# Shaping a minibinder against a halobacterial reductase

The surface this binder covers is built around a few strands, with an exposed serine-, lysine- and threonine-containing loop at one end and a more hydrophobic loop at the other. It belongs to the target, a nitroreductase/quinone reductase family protein from Halobacteria. The binder has 78 residues and lays two helices across it.

Target sequence: MSRLLRSPLHPLVSDSIMLLTFTGSKTGREYTTPVGYWVKNGHLIVTTQSPWWRNLKGGQPVSMQVQGQHREGIATPHPDPEDATQYIKEFIDRHGTDATRRLGIRIRGDREPTLDELEAGVEGTVVIDIELTDDKPPVR

Starting binder: QRASSSSSLRRELLRALRILYPTYERIRRRMRARRAARSSSSSSSSSSDDDDDEEILKDNLRQAEIYMAQFLRFFLSQ

Computed backbone of the complex, before any changes:
């Protein structure tokens, strides 16, 4: 029986979990994985520390089960740590450092972190920016 | 207010598990079917597509397990 791996990450809020379906770039097969997300300017922003993000290089079509609805979009990964830092700084400015636990990101948080501290805290994290392409209202 | 917040949090944790558990089980079944098919084949020679498929499924399974374990741990600590 496999033991669950210990993680330094503690997701706290479940209403920001969706199912993301993507196509393996080499296999051509579909894969569905749960991801945490937040909304930024009508886009869905996802973070991951798992290598499956490489299947989205160049911006790739994805589908989602989000808030009980089927949605479709283009998912573009931002593996550059500078990009991840900016996305996550915007998230922290809006939601506070305690909310970063939902994203699997470790930030110690009784004061505003410096950019260097943010970059260290987001090491290994890739941000995926999803633009919705269906004709449905924005996700709220 | 506190009692209302605790009920709301418990409800949201259960909602998350309702999303996570079926997906976790689907990934796990897909992994077990792959392992069974590989065991019934006496050949150890696999294509690079089979290795890539397994790698992605392992990533997805691990991610689902981490979320589920964290949500269950948090839920039980309430």
């Amino acid at each position: 029986m496999s033991r669950l791996l210990r993680s330094p990450l503690h997701p706290l809020v479940s209403d920001s979990i969706m199912l993301l379906t993507f196509t393996g770039s080499k296999t051509g097969r579909e894969y569905t994985t749960p991801v945490g997300y937040w909304v930024k300017n009508g886009h869905l922003i996802v973070t991951t520390q798992s290598p499956w993000w490489r299947n989205l290089k160049g911006g790739q079509p994805v589908s989602m089960q989000v808030q009980g609805q089927h949605r479709e979009g283009i998912a573009t990964p931002h593996p550059d740590p500078e990009d991840a830092t900016q996305y996550i700084k915007e998230f922290i400015d809006r939601h506070g450092t305690d909310a970063t636990r939902r994203l699997g990101i470790r930030i110690r948080g009784d004061r505003e972190p410096t950019l260097d501290e943010l970059e260290a805290g987001v090491e290994g994290t890739v941000v995926i920016d999803i633009e919705l392409t269906d004709d449905k209202p924005p996700v709220r | 207010q506190r009692a209302s917040s605790s009920s709301s949090l418990r409800r949201e944790l259960l909602r998350a598990l309702r999303i996570l558990y079926p997906t976790y089980e689907r990934i796990r079944r897909r992994m077990r079917a792959r392992r069974a098919a590989r065991s019934s084949s006496s050949s150890s020679s696999s294509s690079s597509d089979d290795d890539d498929d397994e790698e992605i499924l392992k990533d997805n399974l691990r991610q689902a397990e981490i979320y589920m374990a964290q949500f269950l741990r948090f839920f039980l600590s309430q």

All structures and effects described here come from computation, and none from experiment. Each trial makes one or more replacements in the binder and is compared with the working design, the best one up to that point.

## D52E

D52E scores above the starting design. In the binder's second helix, Asp52 only rests against target Lys26. Glu52 packs along the target's Gly24, Lys26 and Thr27, and hydrogen-bonds to Ser25, Thr27 and the backbone of Lys26 and Thr27. The extra methylene probably brings the carboxylate within reach of this loop's donors. The pose also shifts, giving binder Glu12 a hydrogen bond to target Ser14. Glu52 enters the working design.

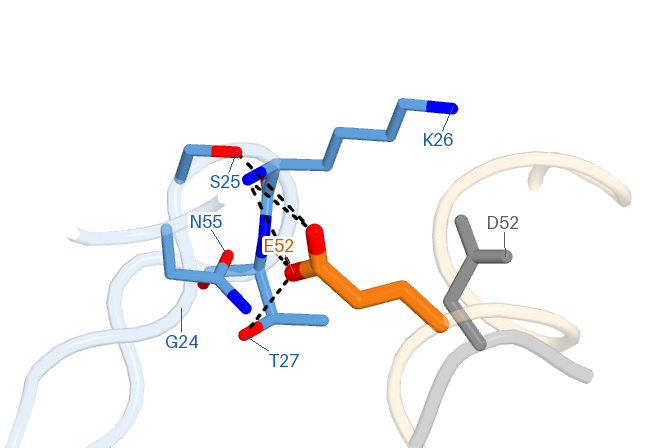
D52E beside target Gly24, Ser25, Lys26 and Thr27, with the old side chain in gray, the new one in orange and target residues in blue. Only one of the repeated predictions is pictured each time, with dashes for its possible hydrogen bonds; only those that persist from model to model count as bonds in the text.

## R30F+E52D+I56M+L57I

Predicted affinity falls sharply with R30F+E52D+I56M+L57I. The complex cannot be modelled reliably, so there are no new contacts to inspect. The set shortens the loop-binding glutamate and alters three binder residues that lie against target Tyr31, and any of these could contribute.

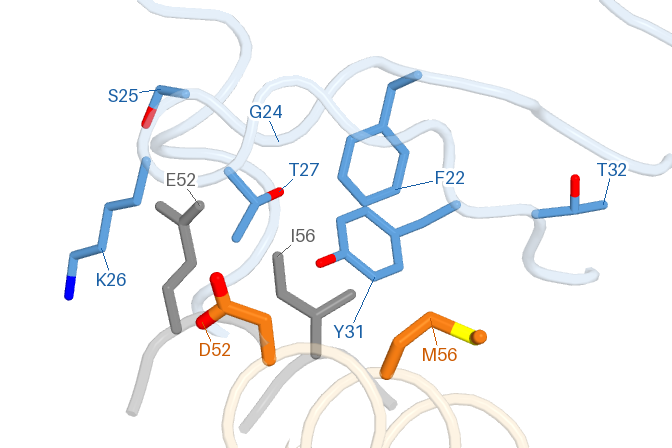
E52D and I56M near target Phe22, Tyr31 and the Gly24–Thr27 loop.

## I56F+D59F+N60Y+F74Y

I56F+D59F+N60Y+F74Y is computed to be strongly unfavorable. The rings do find partners on the target: binder Phe56 adds Thr33, and Tyr60 adds Pro34. But Phe59 merely packs where Asp59 hydrogen-bonds to target Ser50 and Trp52, and Tyr74 makes no lasting contact. The binder moves, and its first helix loses polar links to target Ser14 and Asp15. Three neighboring rings may be more than this face can accommodate.

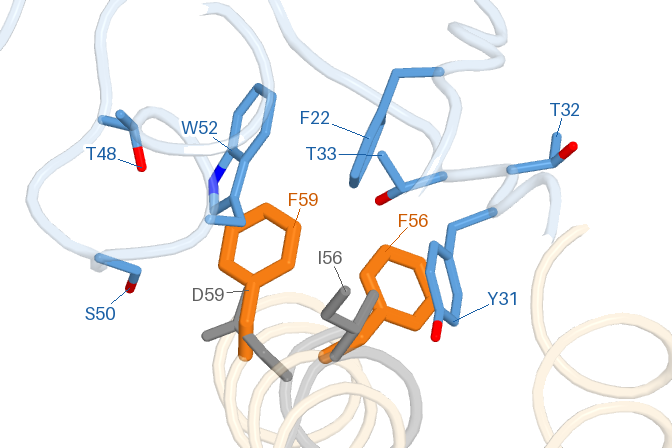
I56F and D59F among target Phe22, Tyr31, Thr33, Ser50 and Trp52.

## S8R

S8R leaves predicted affinity essentially unchanged. Neither serine nor arginine at this first-helix position keeps hold of the target, so the added charge has no steady partner there. The working design retains Ser8.

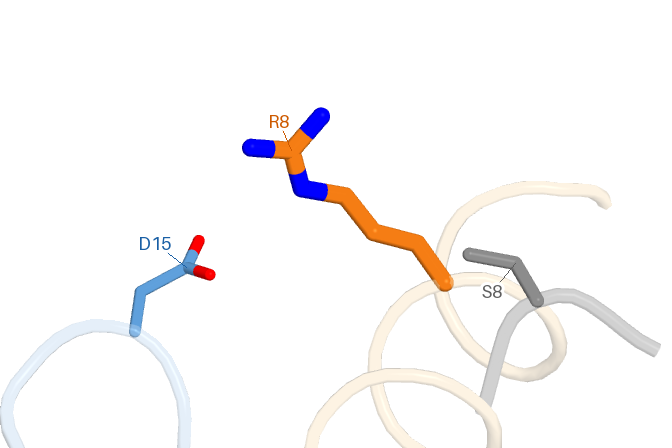
S8R with target Asp15.

## L13I+T23V

The pair L13I+T23V is expected to help. Binder position 13 stays off the interface with either side chain. Val23 keeps the threonine's contact with target Leu19 and adds Thr32, and exchanging a hydroxyl for a methyl plausibly suits a spot beside a leucine. The two are not tested separately, so neither can claim the gain. Both are carried forward.

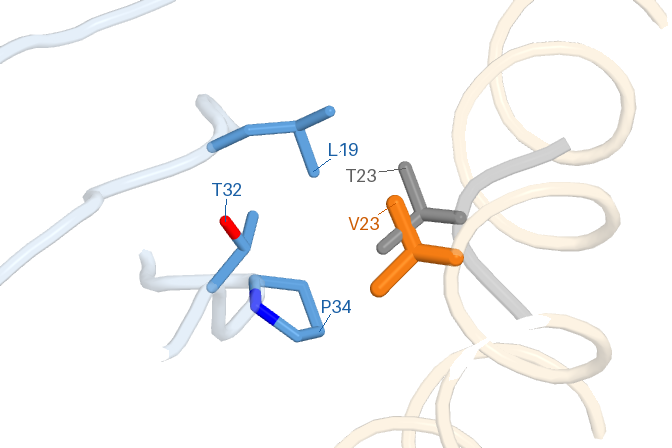
T23V facing target Leu19, Thr32 and Pro34.

## S48N+I56T+F71Y+F74Y

This combination, S48N+I56T+F71Y+F74Y, scores below the working design. Binder Asn48 only grazes target Lys26, to which the serine hydrogen-bonds. Thr56 still meets target Phe22 and Tyr31, but offers these rings a smaller, more polar side chain. Binder Tyr71 leaves target Ile17 for Val13, bonding to its backbone, and Tyr74 picks up target His10. The new contacts apparently do not repay the losses.

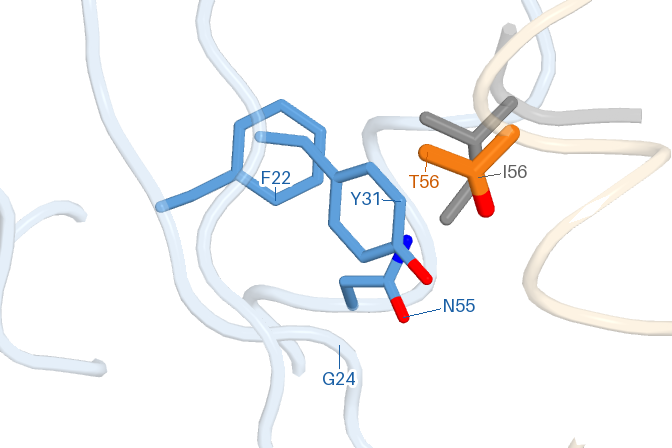
I56T next to target Phe22 and Tyr31.

## Y67F

Y67F makes no appreciable difference to the score. The binder's ring still lies on target Ile17, Pro34 and Val35, while the hydrogen bond to the backbone of target Gly36 disappears with the hydroxyl. That bond seems to be worth little overall. Tyr67 stays.

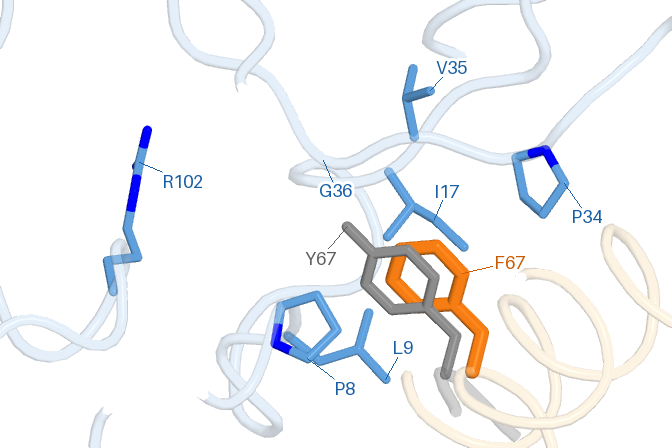
Y67F against target Ile17, Pro34, Val35 and Gly36.

## E52L

With E52L, predicted affinity falls. Binder Leu52 touches only target Lys26 and makes none of the glutamate's hydrogen bonds to the loop. Together with the aspartate result, this suggests that the site needs both reach and a hydrogen-bond acceptor.

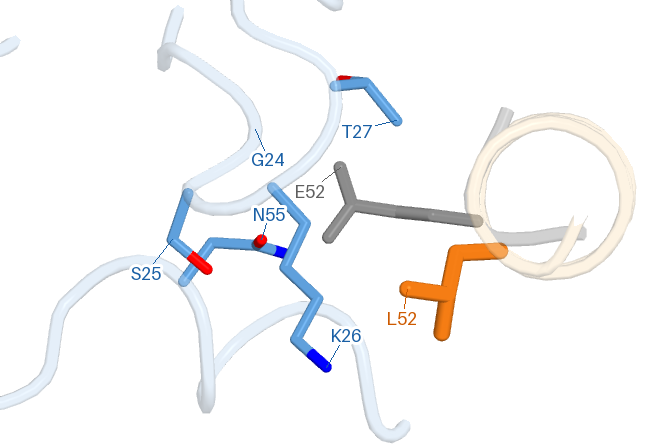
E52L at the target loop of Gly24, Ser25, Lys26 and Thr27.

## D53E+N60A+E65Q+F74Q

D53E+N60A+E65Q+F74Q is computed to be favorable. Binder Glu53 preserves the aspartate's salt bridge to target Arg29 and its hydrogen bond and packing with Tyr31. Ala60 still touches target Thr33, and Gln65 remains away from the interface.

The clearest change is at binder position 74, where the phenylalanine has no stable partner but glutamine packs on target Pro11 and Leu12 and bonds to the Leu12 backbone. Binder Glu55 and Gln70 also gain packing, while Val23 loses target Thr32. Gln74 is an attractive explanation, though the trial does not isolate it. All four replacements join the working design.

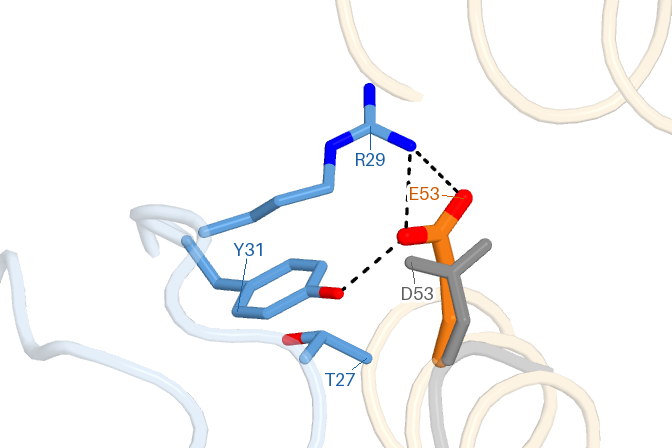
D53E with target Thr27, Arg29 and Tyr31.

## E12N+R30Y+E52D+E53M

E12N+R30Y+E52D+E53M is expected to hurt badly. No trustworthy binding geometry emerges. Binder Met53 cannot form the salt bridge to target Arg29, and Asp52 probably falls short of the loop again. With two first-helix contacts changed as well, the cause remains open.

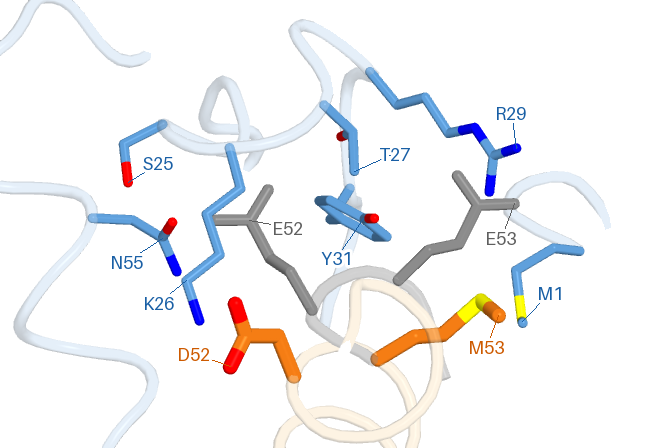
E52D and E53M near target Ser25, Lys26, Thr27, Arg29 and Tyr31.

## E12K

The E12K variant scores level with the working design. Binder Glu12 hydrogen-bonds to target Ser14 but sits near the like charge of Asp15. Lysine forms a salt bridge with that aspartate and gives up the serine, and the effects may simply cancel. Glu12 is kept.

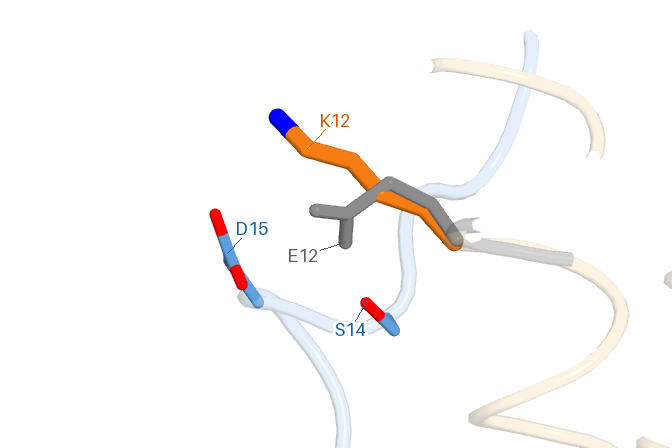
E12K beside target Ser14 and Asp15.

## I19D+E55Q+F71W+Q74N

Predicted affinity falls for I19D+E55Q+F71W+Q74N. Binder Asp19 loses the isoleucine's packing on target Leu19, a poor partner for a carboxylate. Gln55 keeps target Pro51, while Trp71 holds target Val13 and Ile17 but lets go of Leu12. Binder Asn74, a methylene shorter than glutamine, no longer engages target Pro11 or Leu12. The pose shifts, and the loss is plausibly shared among several sites.

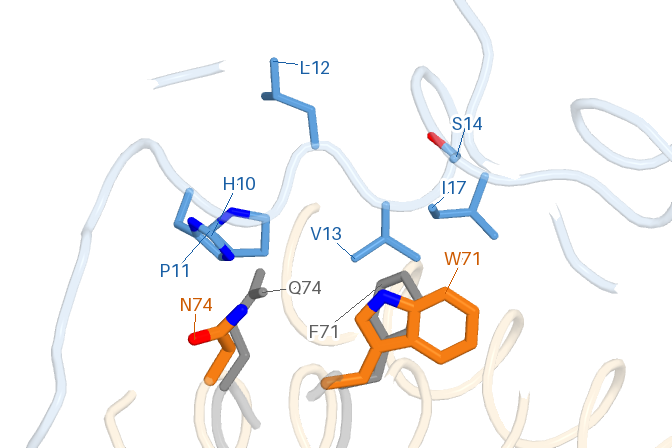
F71W and Q74N by target Pro11, Leu12, Val13 and Ile17.

## A69G

A69G is computed to be about neutral. Neither residue at this second-helix position makes a steady contact with the target. Glycine generally destabilizes helices, but no clear cost shows here, and Ala69 remains.

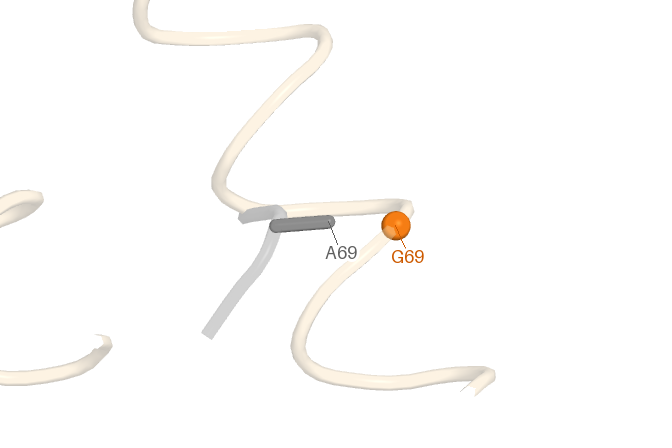
A69G, with no target residue close enough to be drawn.

## L57K

On its own, L57K scores far below the working design. Binder Lys57 still packs on target Tyr31, as the leucine does, but binder Arg30 loses both that ring and its hydrogen bond to the backbone of target Glu30. Binder Ala16 also leaves target Ser14. Leucine may help seat the two helices at Tyr31 in a way that a charged side chain cannot, although the contacts only partly explain so large a drop.

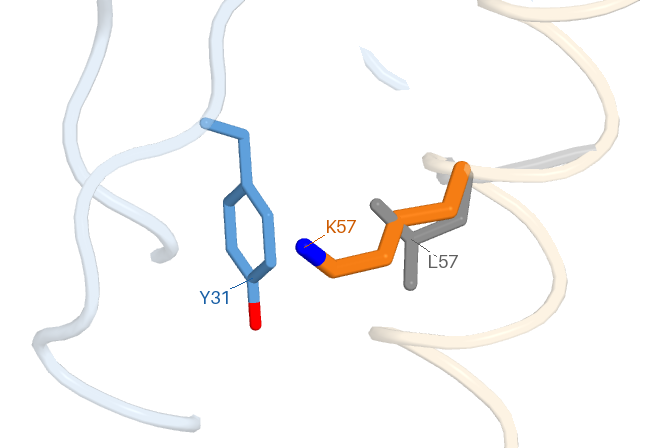
L57K against target Tyr31.

## E52A+E53I+E55A+F71L

E52A+E53I+E55A+F71L is computed to be highly unfavorable. The prediction does not settle on a dependable complex. The binder gives up the carboxylates that engage the target's Ser25–Thr27 loop and Arg29, a third glutamate beside target Pro51, and the ring on target Leu12, Val13 and Ile17. Weakening both ends of the interface at once is a likely cause.

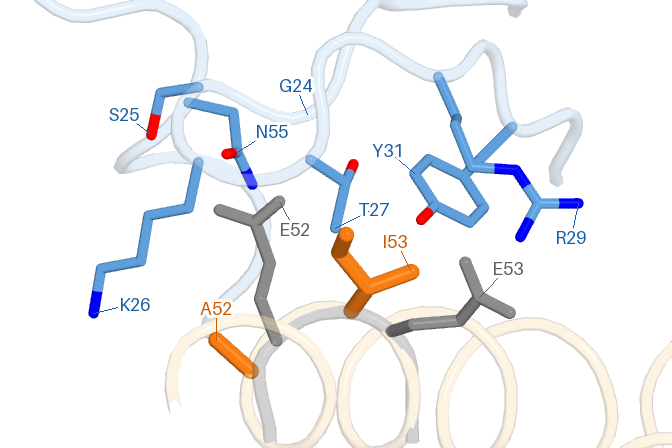
E52A and E53I, laid onto the working design's pose, near target Ser25, Lys26, Thr27, Arg29 and Tyr31.

## D49A+Y67F

Predicted affinity holds roughly steady with D49A+Y67F. Binder Ala49 keeps target Lys26 but loses Thr27, and Phe67 again preserves the ring packing without the bond to target Gly36. Both the carboxylate and the hydroxyl look dispensable, but the pair is not adopted.

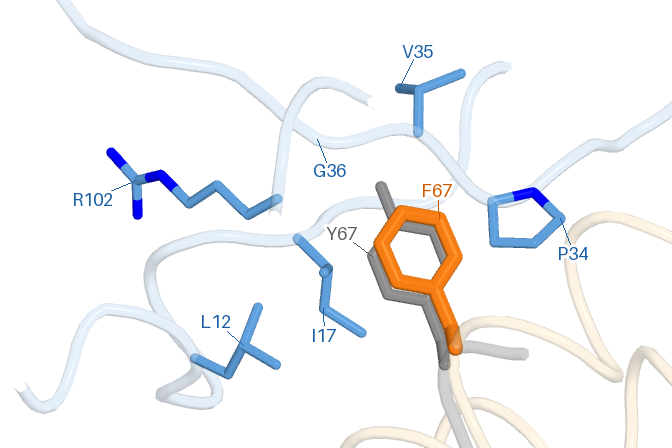
Y67F with target Ile17, Pro34, Val35 and Gly36.

## E52L+E55K+L57E+F71W

E52L+E55K+L57E+F71W is expected to hurt severely. The binder's placement becomes too uncertain to read contacts from. Leu52 already scores poorly alone, and Glu57 puts a charge where lysine is costly, so both are suspects, without clearing Lys55 or Trp71.

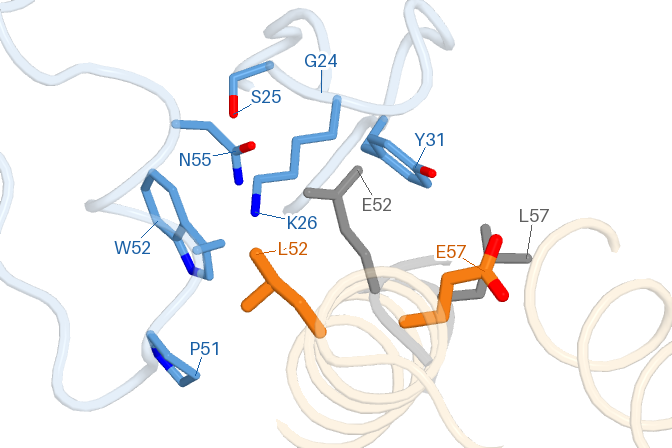
E52L and L57E near target Ser25, Lys26, Tyr31 and Trp52.

## The final design and what the target favors

The best design carries L13I+T23V+D52E+D53E+N60A+E65Q+F74Q. It scores far above the start, and its interface is predicted with confidence.

Final binder: QRASSSSSLRREILRALRILYPVYERIRRRMRARRAARSSSSSSSSSSDDDEEEEILKDALRQAQIYMAQFLRQFLSQ

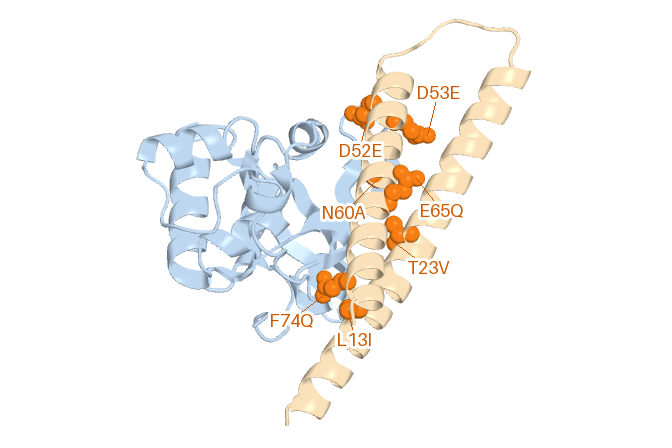
The final complex, with the target in pale blue, the binder in pale orange and the side chains that differ from the start as orange spheres.

The predictions most clearly favor glutamate at binder position 52, long enough to hydrogen-bond into the target's Ser25–Thr27 loop, and leucine at 57 against target Tyr31. Both are supported by single replacements.

The evidence elsewhere is less direct. It favors an acid at binder position 53 for target Arg29, Ile56 on target Phe22 and Tyr31, and Asp59 for target Ser50 and Trp52. Aliphatic side chains at binder positions 19 and 23 suit target Leu19. At the other end, the models favor tyrosine or phenylalanine at 67 over target Ile17, Pro34 and Val35, Phe71 on target Leu12, Val13 and Ile17, and Gln74 reaching the target's Leu12 backbone. Binder positions 8, 12, 49 and 69 tolerate the replacements tried.

The predictions argue against shortening Glu52 or making it hydrophobic, placing a charge at 57, and crowding positions 56, 59 and 60 with aromatic rings all at once.